# A nanobody against a Tetraodontiformes pyrin domain-containing protein

A phenylalanine is the only aromatic residue in this helical site, which it shares with leucines, acidic residues and polar side chains. The target is a pyrin domain-containing protein from Tetraodontiformes, possibly just one domain of it, and the binder is a nanobody. All structures and binding effects here are computed rather than measured, and they may be mistaken.

Target sequence: MTEQISKLLKDFLDELDDTMLREFKWYLGQHKERGSRPIQRSQLENTSRTETVDKLVQAYGAEGAVVTTVDVLYRMRLNDLATQLQNLRSTSA

Starting nanobody: QVQLQESGGGLVQPGGSLRLSCAASGSIADLLYTGWYRQPPGKQREWVATIFRSYSIYYADSVKGRFAISRDNAKNTVYLQMNDLKPEDTAVYYCNAYARNSGSWGQGTQVTVSS

The predicted pose of the binder on its target:
Amino acid sequence: MTEQISKLLKDFLDELDDTMLREFKWYLGQHKERGSRPIQRSQLENTSRTETVDKLVQAYGAEGAVVTTVDVLYRMRLNDLATQLQNLRSTSA
Amino acid sequence: QVQLQESGGGLVQPGGSLRLSCAASGSIADLLYTGWYRQPPGKQREWVATIFRSYSIYYADSVKGRFAISRDNAKNTVYLQMNDLKPEDTAVYYCNAYARNSGSWGQGTQVTVSS
């Protein structure tokens, strides 16, 4: 499950060009969990798409990484991507 | 925008099989995803299956083990093989794809599972 989730998230980040990836990381570094920021912006500097996924999963766990990615994509106004990823959340119930 | 056209719908008995096709007007090889939704009579449209550019495949729980999605990049076509069909699979099936920052939809094909 964690390996499959990581591959899925990489597929979504691969859709982002370099400018959009920088924006993704910007929102990710601002993202709060119960009033704290599990990932600091400095941890995301120069990270590849794969490294960024690793940070997401390490910080939030597999399911939390998906939830967080959906939220960031909505904040970026990438609604089709966010909705498609949201659909996949129910397949692991 | 890539244009999508579904085909292969029809009337089939419970336990039967159908193969839906979704022909794309352009290359599907680079699309992030292609997939299928369905809208049962009187119900909201629901997600069915998705195949990603990386060939990762996901199914809604209601169709796992019965439906198989596949892709033929040379023919720019996505398929949905539907086996062991049940009356609750009755719906208009829509092909969906993501290209160039937006999703695209076909017009739908009717599948009716009835004795």

Numbering is sequential along each chain and follows no antibody scheme.

In the starting model, the binder's CDR2 places Phe52 against target Leu8, Phe12 and Leu88, with its Tyr58 also on Leu8 and Leu88. Binder Arg53 forms a salt bridge with target Glu15, while binder Tyr33 and Thr50 meet target Gln84. CDR3 reaches target Asp80 through Tyr98 and the backbone of Gly103. Each design below changes the running best and is compared with it.

## S54R

With S54R in CDR2, the nanobody is predicted to bind much worse. Ser54 only grazes target Asp11, and the arginine variant cannot be placed reliably on the target. Nearby acids might seem to invite a positive charge, but the long side chain may be crowded or repelled by target Lys7.

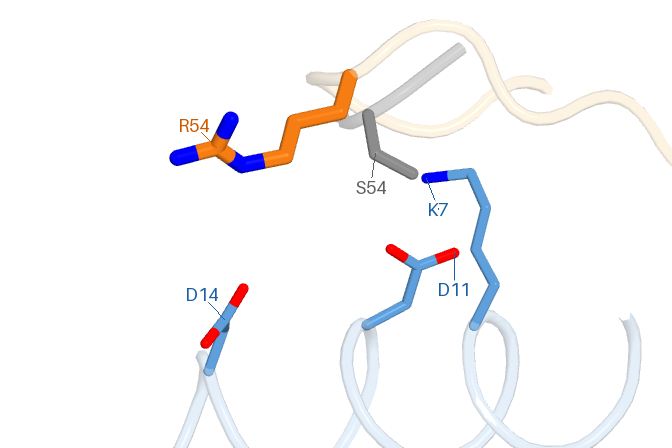
S54R near target Lys7, Asp11 and Asp14, with the old side chain in gray, the new one in orange and target residues in blue. Only one of the repeated predictions is pictured each time, with dashes for its possible hydrogen bonds; the text goes by what most predictions agree on, which may be fewer bonds.

## Y58D/Y98R

The modelled interface deteriorates sharply with Y58D/Y98R. Tyr58 in CDR2 covers target Leu8 and Leu88, and Tyr98 in CDR3 lies against target Asp80 and Leu81. With both rings replaced, no dependable binding mode emerges. Charged groups are probably poor partners for these leucines, though either change could be responsible.

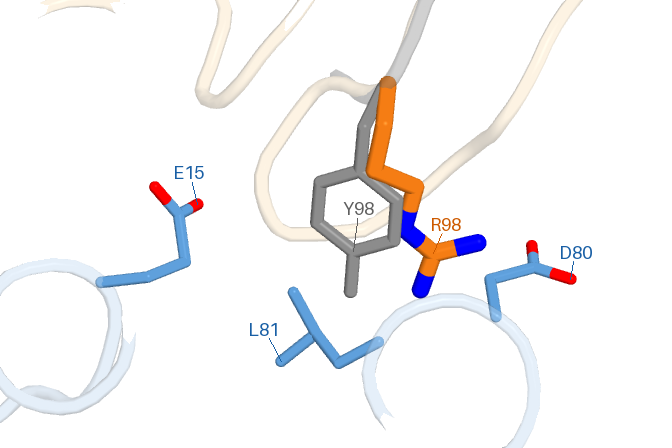
Y98R laid onto the earlier design's pose, beside target Glu15, Asp80 and Leu81.

## S56Y

S56Y, in CDR2, is expected to hurt. Like the serine, the tyrosine only brushes target Asp11. Binder Phe52 gains contact with that aspartate, while binder Tyr58 loses target Leu8. The ring appears to add bulk without finding a useful partner.

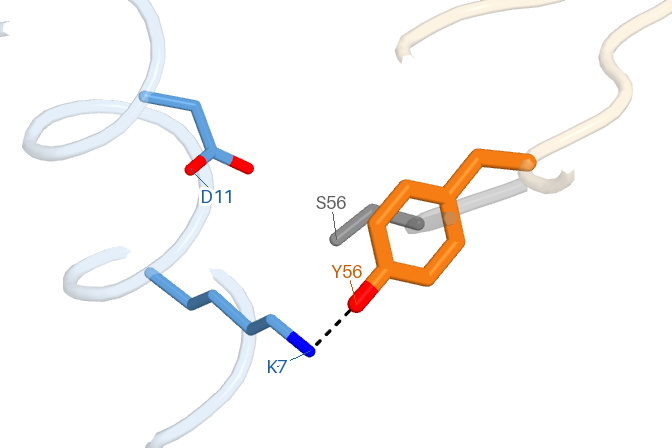
S56Y near target Lys7 and Asp11.

## Y33H/F52L

The Y33H/F52L design is predicted to bind worse. Tyr33 in CDR1 rests on target Gln84, and Phe52 spans target Leu8, Phe12 and Leu88. Both replacements are smaller and may cover these surfaces less well, but the variant's placement is uncertain and the two effects cannot be separated.

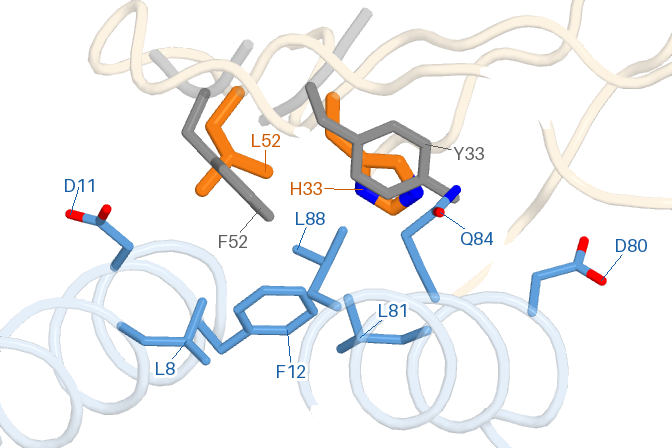
Y33H/F52L with target Leu8, Phe12, Gln84, Leu88 and their neighbors.

## N96M/Y98D

Changing CDR3 by N96M/Y98D is expected to hurt badly. Asn96 lies at the edge of contact with target Gln84, and no trustworthy complex is found after the changes. An aspartate at binder position 98 would remove the ring from target Leu81 and face the like charge of target Asp80. That is a plausible cause, although the methionine may contribute.

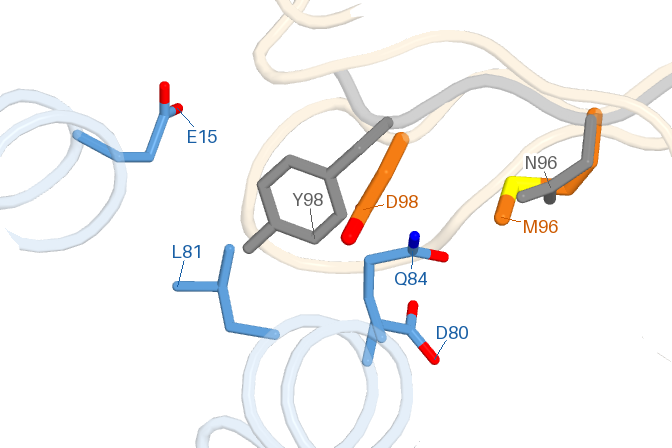
N96M/Y98D laid onto the earlier design's pose, near target Glu15, Asp80, Leu81 and Gln84.

## Y58F/N96M

Y58F/N96M is also predicted to bind far worse, and its position on the target is unresolved. Phenylalanine keeps the ring that meets target Leu8 and Leu88, dropping only the hydroxyl. Suspicion therefore leans toward N96M, which puts a longer, nonpolar side chain near target Gln84, but neither change is tested alone.

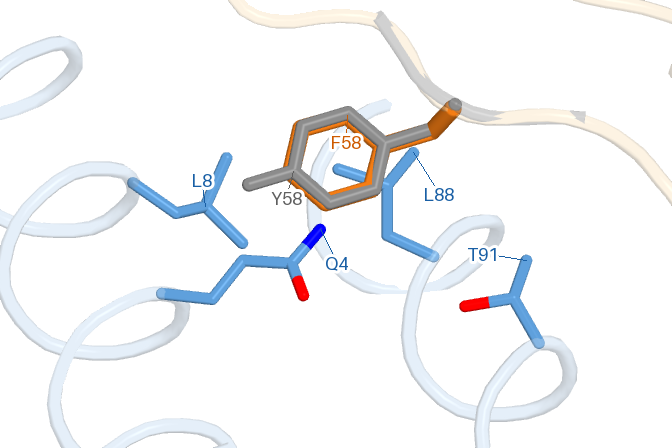
Y58F laid onto the earlier design's pose, with target Gln4, Leu8, Leu88 and Thr91.

## S56Q

The modelled interface improves with S56Q, which becomes the running best. Where serine only skims target Asp11, glutamine lies against target Gln4 and hydrogen-bonds to its backbone. Binder Asp61 also gains hydrogen bonding to target Ser92, while binder Tyr58 loses target Leu8. A flexible amide seems to find a polar partner that the short serine and the rigid tyrosine both miss.

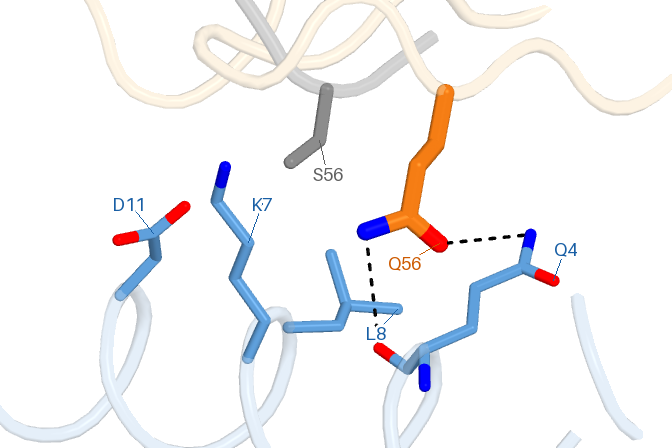
S56Q with target Gln4, Lys7, Leu8 and Asp11.

## Y33W

Y33W, made on the S56Q background, is expected to hurt greatly. Tyr33 sits against target Gln84, whereas the tryptophan variant has no convincing placement. The larger ring may not fit, and the earlier design containing histidine here is also consistent with a preference for tyrosine.

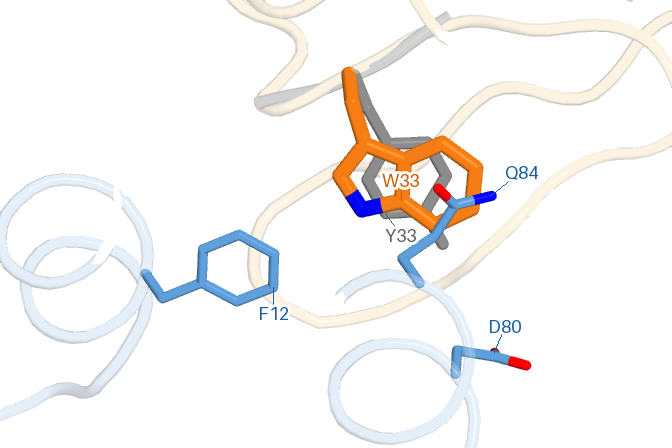
Y33W laid onto the earlier design's pose, near target Phe12, Asp80 and Gln84.

## N96K

With N96K, predicted binding is much worse. In the running best, Asn96 hydrogen-bonds to target Gln84, but the lysine variant cannot be positioned with confidence. Lysine and methionine are both longer than asparagine and lack its amide, which suggests that this spot favors a compact polar side chain.

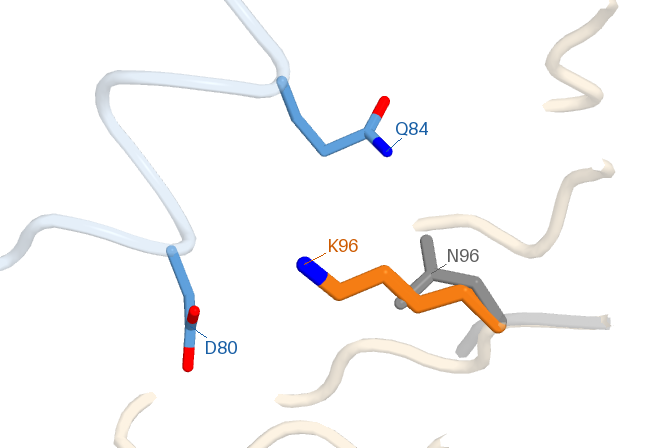
N96K laid onto the earlier design's pose, beside target Asp80 and Gln84.

## F52Y/R53H

The modelled interface deteriorates with F52Y/R53H in CDR2. Tyr52 keeps the hydrophobic contacts and adds hydrogen bonding to target Gln84, and binder Ser54 gains a hydrogen bond to target Asp11. However, Arg53 in the running best forms salt bridges with target Asp11 and Glu15 and bonds to the Asp11 backbone, whereas histidine hardly reaches Asp11. Losing that charge pairing probably outweighs the gains, though the tyrosine may carry its own cost.

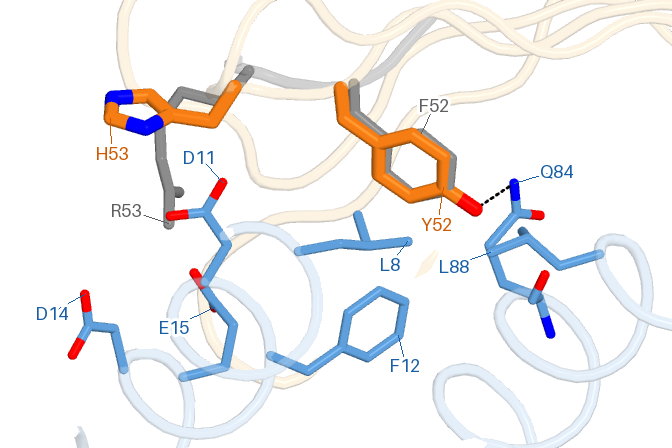
F52Y/R53H with target Leu8, Asp11, Phe12, Glu15, Gln84 and Leu88.

## Y98L/G103T

The CDR3 pair Y98L/G103T is predicted to bind far worse. Tyr98 touches target Glu15, Asp80 and Leu81, of which leucine keeps only Asp80. Thr103 adds side-chain contact with that aspartate and hydrogen-bonds to it.

The nanobody also shifts. Its Phe52 and Arg53 gain contacts at target Glu15, but its Leu32 leaves target Asp11 and Phe12, and its Tyr37 loses a hydrogen bond to target Asn87. The missing ring may explain the movement, but threonine's share is unknown.

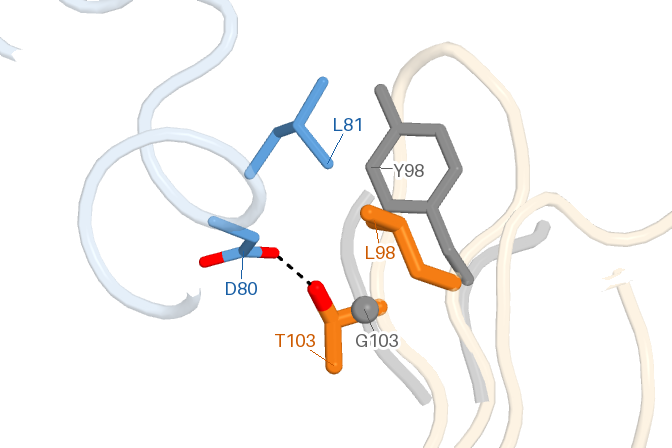
Y98L/G103T near target Asp80 and Leu81, with the old binder laid onto the new pose.

## A99R

A99R leaves predicted binding about the same and is not carried forward. Ala99 in CDR3 has no lasting contact with the target, and arginine only grazes target Glu15, although the backbone of binder Arg100 gains a hydrogen bond to it. The added charge forms no salt bridge, which may be why it achieves little.

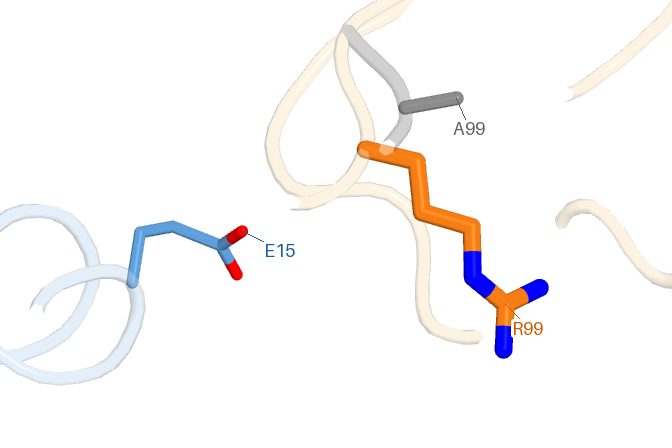
A99R beside target Glu15.

## G103N

The modelled interface is rated much the same with G103N, so the running best stands. Asparagine keeps glycine's backbone hydrogen bond to target Asp80 and adds contact with it, and binder Trp47 gains target Leu88. Meanwhile, binder Gln56 loses its hold on target Gln4, so gains and losses may cancel.

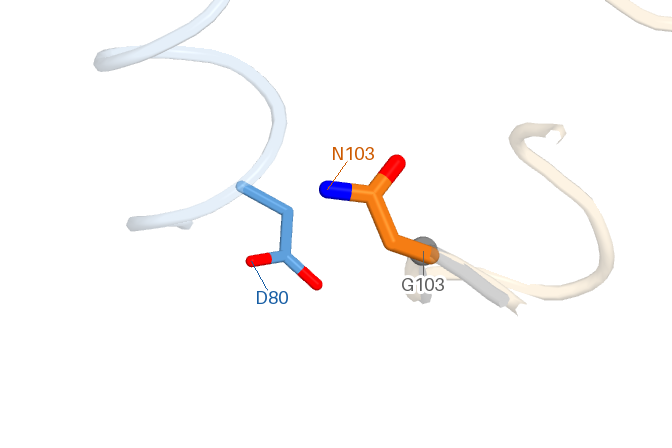
G103N beside target Asp80.

## S54N/G103Q

S54N/G103Q is predicted to bind better, and both changes join S56Q in the running best. Ser54 rests against target Lys7, while asparagine makes only glancing contact with target Lys7, Leu8 and Asp11. Gln103 preserves the backbone hydrogen bond to target Asp80 and lies against that residue. Asparagine at position 103 makes similar contacts without a predicted benefit, so the contacts do not explain the gain, and neither change can take sole credit.

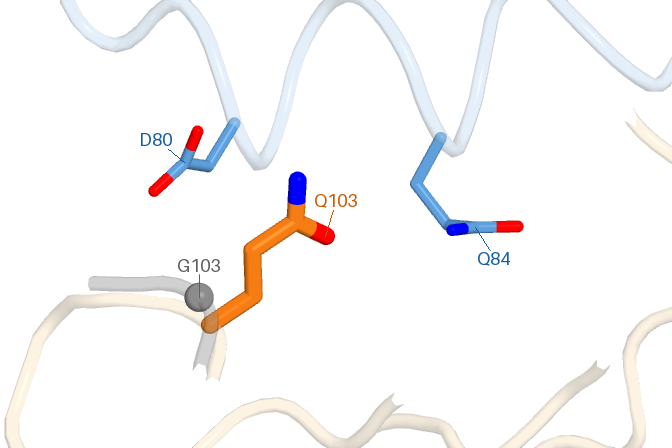
G103Q with target Asp80 and Gln84.

## Y98M

On this new background, Y98M is expected to hurt severely. Tyr98 spans target Glu15, Asp80 and Leu81, and the methionine variant yields no reliable complex. This change isolates the position and agrees with the designs carrying arginine, aspartate or leucine here. A broad ring with a polar tip seems to suit this partly acidic, partly hydrophobic surface.

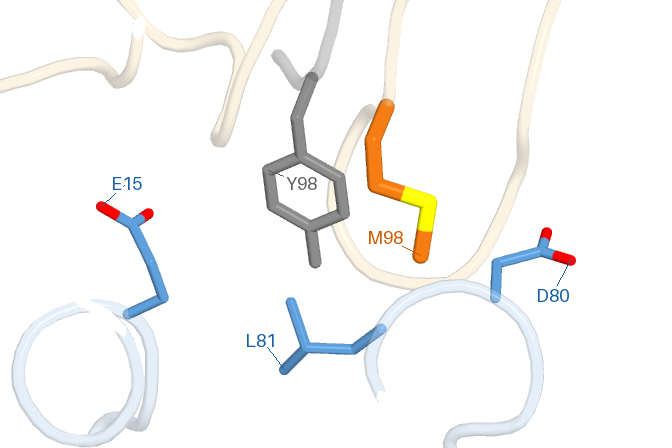
Y98M with target Glu15, Asp80 and Leu81.

## I57L

The nanobody is predicted to bind worse with I57L in CDR2. Neither side chain stays in contact with the target, and binder Lys64 even gains a hydrogen bond to the backbone of target Thr91. The contacts do not account for the loss, though branched isoleucine may better support the local backbone shape.

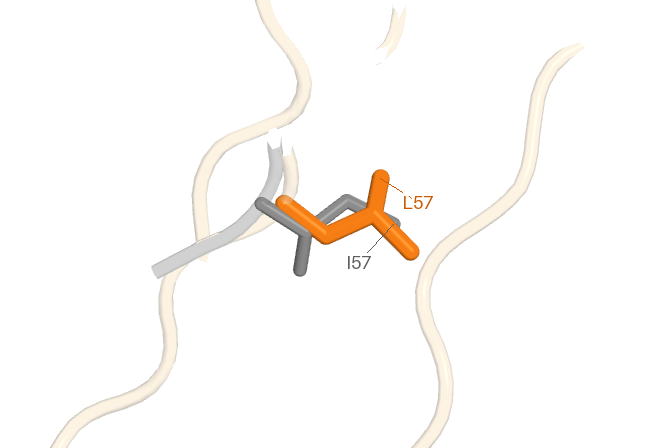
I57L, with no target residue close enough to be drawn.

## The best design

The best design overall carries S54N/S56Q/G103Q. It is predicted to bind far better than the starting nanobody, with moderate confidence in the modelled interface.

Final nanobody: QVQLQESGGGLVQPGGSLRLSCAASGSIADLLYTGWYRQPPGKQREWVATIFRNYQIYYADSVKGRFAISRDNAKNTVYLQMNDLKPEDTAVYYCNAYARNSQSWGQGTQVTVSS

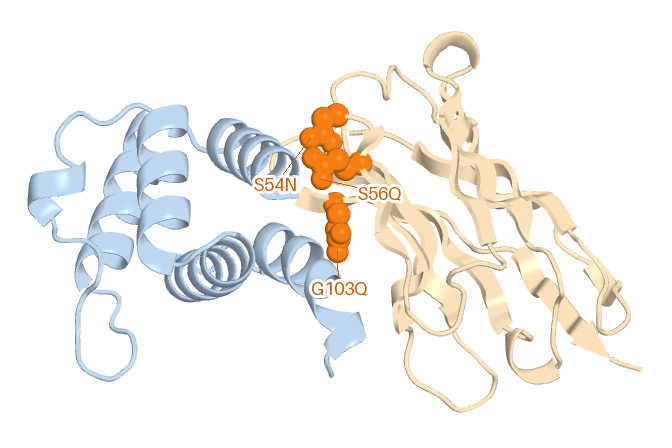
The whole final complex, with the target in pale blue, the binder in pale orange and the side chains that differ from the start as orange spheres.

## What this target wants from a binder

The predictions favor aromatic cover for the target's hydrophobic patch: binder Phe52 on Leu8, Phe12 and Leu88, with binder Tyr58 beside it. They also favor the long, positive Arg53 of the binder opposite target Asp11 and Glu15. These positions are only ever changed in pairs, so their individual importance is inferred.

Single changes give firmer support to binder Tyr98 across target Glu15, Asp80 and Leu81, and to binder Tyr33 and the compact Asn96 near target Gln84. Binder Leu32, Tyr37, Trp47 and Thr50 complete the modelled interface but are untested.

The predicted gains come from neutral amides: binder Gln56 reaching target Gln4, and Asn54 together with Gln103, whose backbone stays bonded to target Asp80. The predictions argue against arginine at binder position 54, tyrosine at 56, tryptophan at 33, longer side chains at 96, leucine at 57 and loss of the ring at 98. Despite the site's acidic residues, none of the designs that add a positive charge is predicted to bind better.